Engineer: How does a nanobody grip a helical surface where small and greasy side chains lie among charged ones, next to a polar loop? That is the problem posed by this site on the enamine deaminase RidA from Burkholderiales.

The target sequence is: MSSEPQKAAAAPVTHHNPSFLWDMSAGGFAQISVAEPGRLAFLSGQVAGAPNGEHMPPDLTSQAHIVAANLKMALTELGASANDVVMVRLYVVNATTGRFQQALTALRDTFSGGKPSITTIGVQALYTPDYQLEVEMVVRVP

The starting nanobody is: DVQLQASGGGSVQAGGSLRLSCVASQNINRFLKLGWYRQVPGSQRERVALIVEGHLIYAGSVEGRFTISRDNAKNSIYLQMNNLKPEDSAVYYCRAQFVRIYWGQGTQVTVSS

Analyst: All structures and binding changes here are computed predictions, not observations. Numbering runs sequentially along each chain, without an antibody scheme. At the start, the binder's CDR1 and CDR2 lie against the target's helical stretch from S62 to K72, CDR3 reaches M73 and T76, and the framework meets the loop at E54.

Engineer: Would the binder mutations K33F, Q97R and I101R together count as affinity-maturing?

Analyst: Yes, they mature predicted affinity, and this candidate becomes the parent sequence. In CDR1, K33 lay against target A69 and hydrogen-bonded to N70. F33 gives up that bond but covers both A69 and M73, nonpolar surface that suits an aromatic ring. In CDR3, R97 rests on M73 as the glutamine did, and R101 grazes target N52, where isoleucine had no steady contact. No one mutation can take the credit.

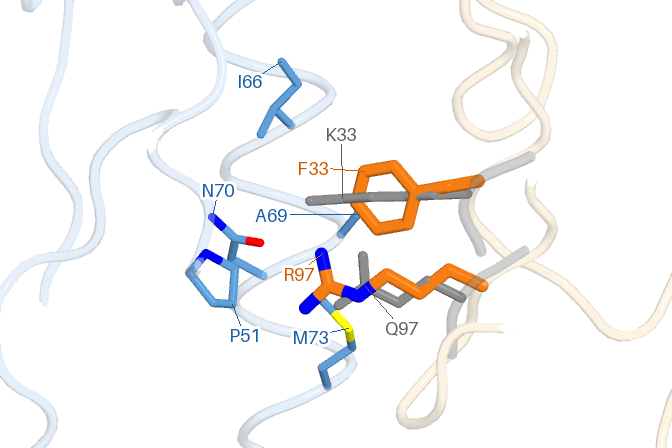
K33F and Q97R near target P51, I66, A69, N70 and M73, with old side chains gray, new ones orange and target residues blue. Dashes in these pictures mark polar contacts in a single prediction; the discussion ignores those that don't recur across predictions.

Engineer: Does binding get worse or better with L32A, I57S and F98V?

Analyst: Far worse, the model predicts. In the parent sequence, L32 in CDR1 touches target A69 and K72, I57 in CDR2 covers P57, S62 and I66, and F98 in CDR3 meets M73 and T76. With all three shrunk, no reliable pose emerges. Lost nonpolar surface is a plausible cause, though the blame cannot be divided.

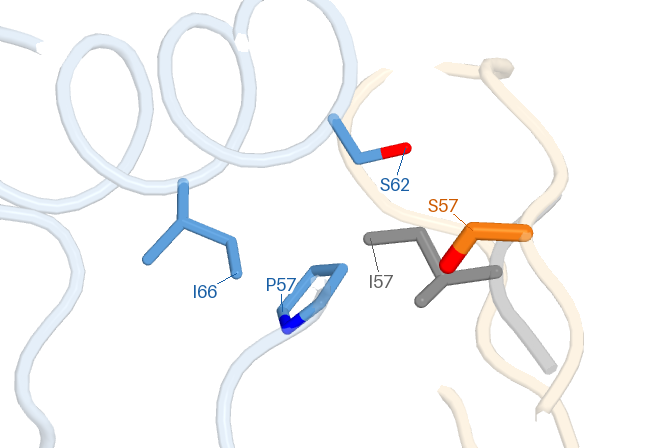
I57S beside target P57, S62 and I66.

Engineer: How would you characterise the impact of V52P on the bound state?

Analyst: The modelled bound state is strongly destabilised. V52, in CDR2, sits against target H65, and the proline candidate has no dependable placement. Proline removes a backbone NH and restricts the chain, which may distort the loop.

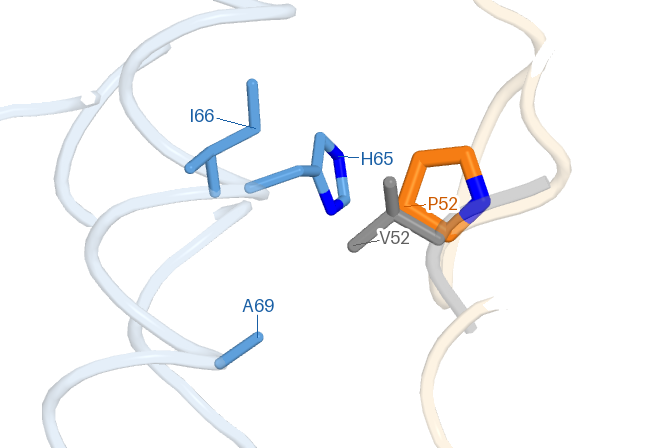
V52P laid onto the parent sequence's pose, with target H65, I66 and A69.

Engineer: Would R97I be a gain or a loss for binding?

Analyst: A large predicted loss. The binder's R97 leans on target M73, and with isoleucine the model cannot settle on a complex. Although methionine is nonpolar, this position may need a flexible, polar-tipped side chain more than a branched, greasy one.

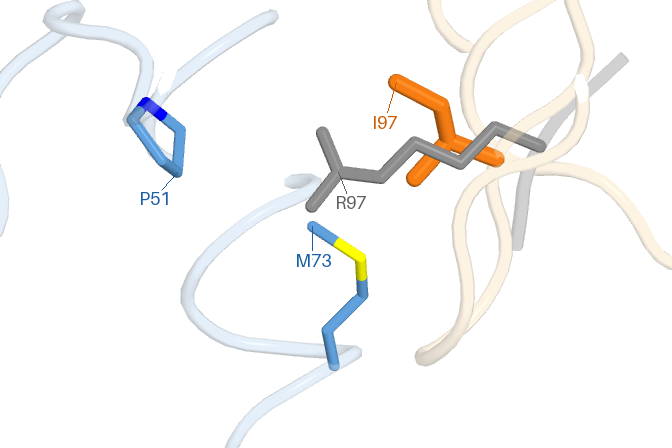
R97I near target P51 and M73.

Engineer: Would R97Q, restoring the starting residue, mature affinity?

Analyst: No, predicted affinity stays about flat, and the parent sequence keeps arginine. Glutamine only brushes target M73, and the binder's F98 loses its contact with that methionine. The positive charge thus seems dispensable, and the first candidate's gain probably owes more to K33F, I101R or both.

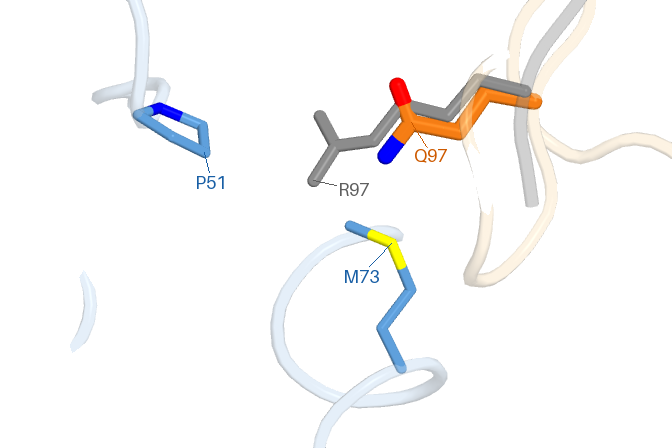
R97Q near target P51 and M73.

Engineer: Is binding worse or better with V52L?

Analyst: Much worse, by prediction. Valine's contact with target H65 gives way to no trustworthy pose at all. Leucine is also nonpolar but reaches further. Taken with proline, this suggests a snug spot that wants valine's particular shape.

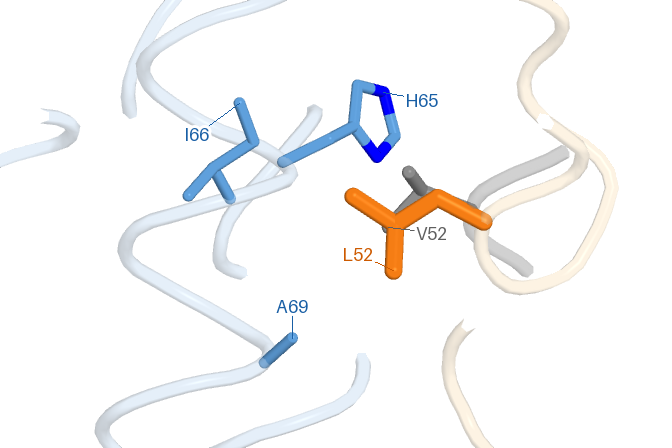
V52L beside target H65, I66 and A69.

Engineer: What does F98I do to the bound state?

Analyst: It is strongly destabilised in the model. The binder's phenylalanine lay across target M73 and T76, whereas isoleucine just skims M73. A new hydrogen bond from binder E53 to target H65 accompanies the change, so the contacts shift in both directions and leave the size of the drop unexplained.

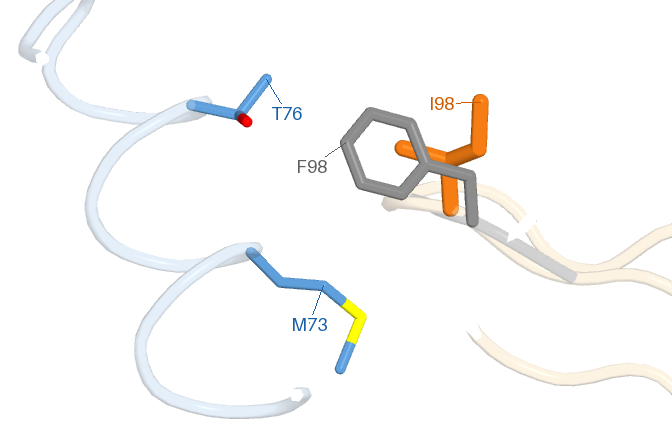
F98I with target M73 and T76.

Engineer: Is F98W a gain or a loss?

Analyst: A predicted loss. Tryptophan keeps the contact with target T76 but gives up M73. The larger ring may fit less easily here, and its extra surface brings no new partner.

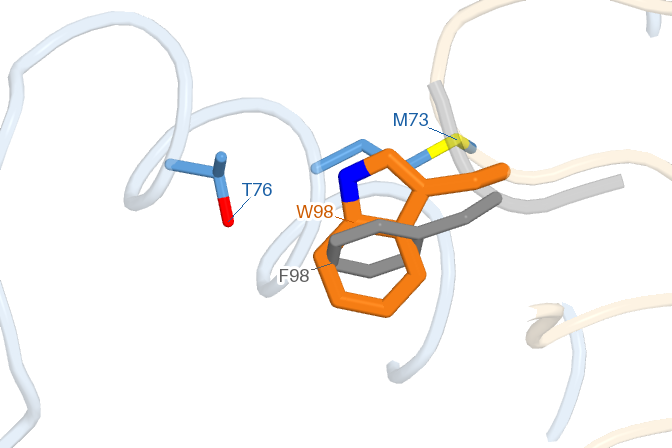
F98W with target M73 and T76.

Engineer: Would L32I be an affinity-maturing change?

Analyst: No, computed affinity hardly moves, so leucine stays. Both isomers rest against target A69 and K72. This CDR1 position apparently accepts either branching pattern at the same size and greasiness.

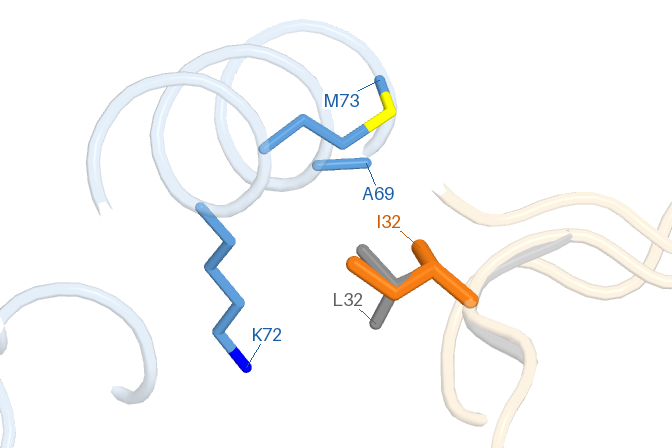
L32I against target A69, K72 and M73.

Engineer: Does E53W make binding worse or better?

Analyst: Far worse, according to the prediction. In CDR2, E53 lies along target K72 and forms a salt bridge with it, though it also sits near the like-charged target D109. Tryptophan yields no credible pose. Losing the bridge, adding bulk, or both probably outweighs any relief from repulsion.

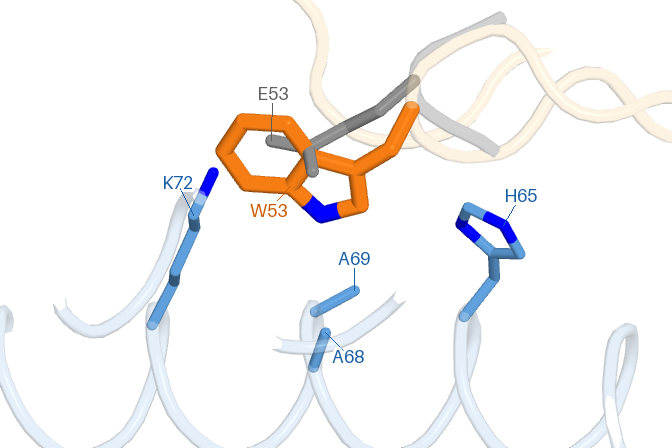
E53W laid onto the parent sequence's pose, with target H65, A68, A69 and K72.

Engineer: How does F98N affect the bound state?

Analyst: The predicted bound state is stabilised, and this becomes the parent sequence. Asparagine trades the ring's packing on target M73 and T76 for a light touch on M73. Binder E53 gains a hydrogen bond to target H65, while binder R97 loosens from M73. Isoleucine showed the same light touch and new bond yet fared badly, so the contacts do not explain this. Perhaps a small polar residue suits the CDR3 backbone or its exposure to water.

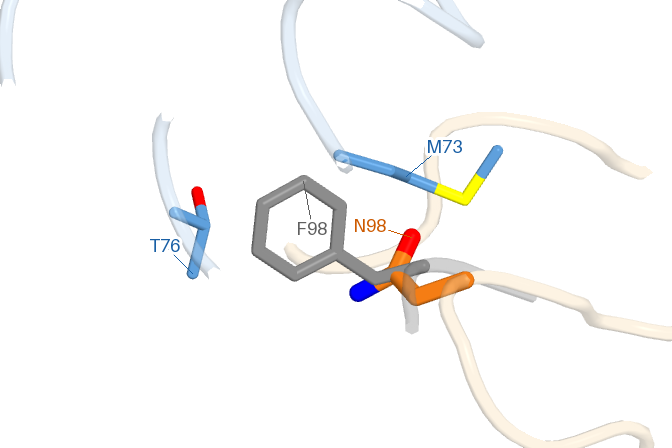
F98N with target M73 and T76.

Engineer: Would F33D be a gain or a loss?

Analyst: A large loss, as modelled. The binder's F33 now spans target I66, A69 and M73, and aspartate holds none of them steadily. Binder R97 picks up M73 and V99 picks up T76, without making up the difference. A short, charged side chain is presumably a poor cover for this nonpolar patch.

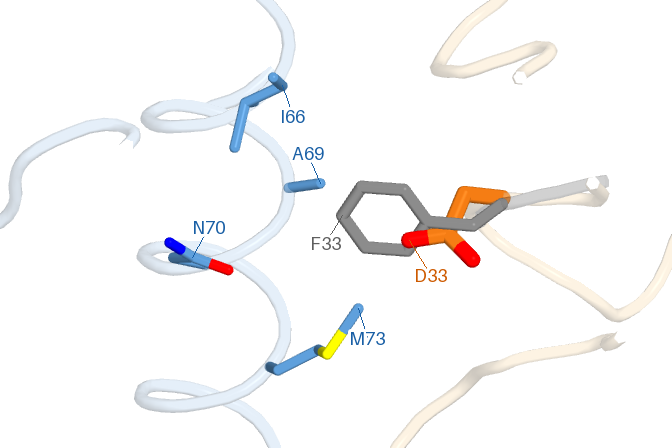
F33D near target I66, A69, N70 and M73.

Engineer: Does R95N mature affinity?

Analyst: No, expected affinity is about level, and R95 stays. This CDR3 arginine forms a salt bridge with target E54, while asparagine makes no lasting contact. Binder R101 takes over the bridge, which may be why the mutation is tolerated.

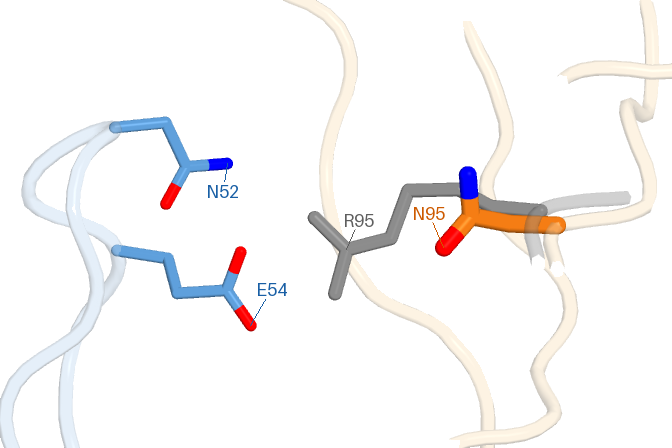
R95N near target N52 and E54.

Engineer: Is binding worse or better with V99M?

Analyst: Better, the model predicts, and the mutation joins the parent sequence. In CDR3, valine only just reached target M73. Methionine settles against both M73 and E77, probably because its longer, flexible chain can follow the helix surface.

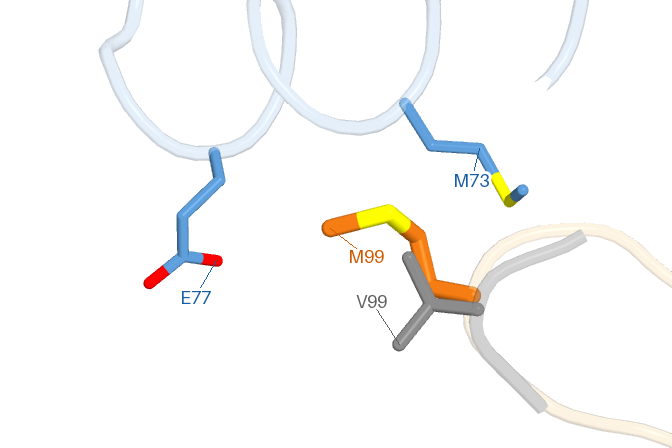
V99M against target M73 and E77.

Engineer: What is the impact of R97A, N98D and R101I on the bound state?

Analyst: It is strongly destabilised in the prediction. Binder R97 had grazed target P51, N70 and M73, and R101 had grazed N52; their replacements make no steady contact. D98 brushes M73 as asparagine did. In CDR1, L32 loses target A69 and F33 loses I66. Removing two positive charges and adding a negative one may be unfavourable near target E54 and E77, but the three effects cannot be separated.

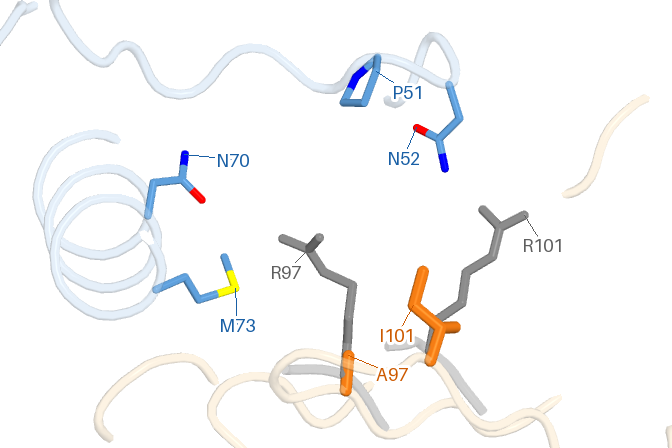
R97A and R101I near target P51, N52, N70 and M73.

Engineer: Which design comes out best overall?

Analyst: The one carrying K33F, Q97R, F98N, V99M and I101R. It is predicted to bind far better than the start, with a confidently modelled interface.

Its sequence is: DVQLQASGGGSVQAGGSLRLSCVASQNINRFLFLGWYRQVPGSQRERVALIVEGHLIYAGSVEGRFTISRDNAKNSIYLQMNNLKPEDSAVYYCRARNMRRYWGQGTQVTVSS

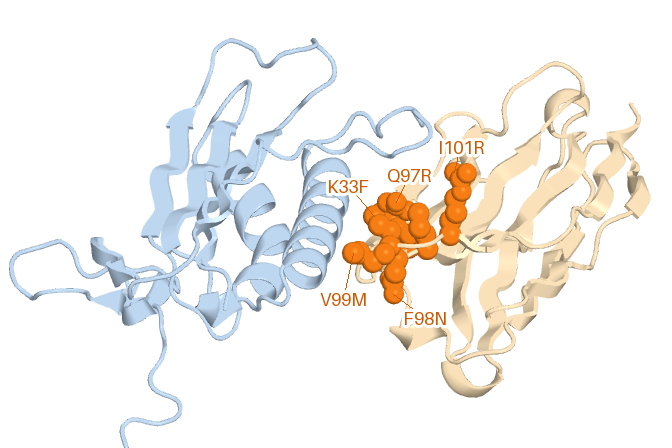
The final complex, with the target pale blue, the binder pale orange and side chains that differ from the start as orange spheres.

Engineer: What does this target want from a binder?

Analyst: The predictions favour nonpolar cover over the target's I66, A69 and M73, supplied by phenylalanine at binder position 33 and leucine or isoleucine at 32. Binder V52 fits against target H65 and I66, binder I57 covers P57, S62 and I66, and binder M99 extends the cover to M73 and E77.

Polar contacts surround that core. Binder E53 pairs with target K72 and H65, and binder H55 hydrogen-bonds to target S62. Target E54 meets binder Y37, R47 and R95, although the last appears replaceable with R101 nearby. Of the framework contacts, the model also keeps R47 bonded to the backbone of target H55, but Y37 and R47 are never varied.

In CDR3, the predictions favour arginine or glutamine at 97 and asparagine at 98. They argue against isoleucine at either position, tryptophan at 53 or 98, proline or leucine at 52, and aspartate at 33. They also disfavour shrinking 32, 57 and 98 together, or stripping both arginines at 97 and 101 while making 98 acidic.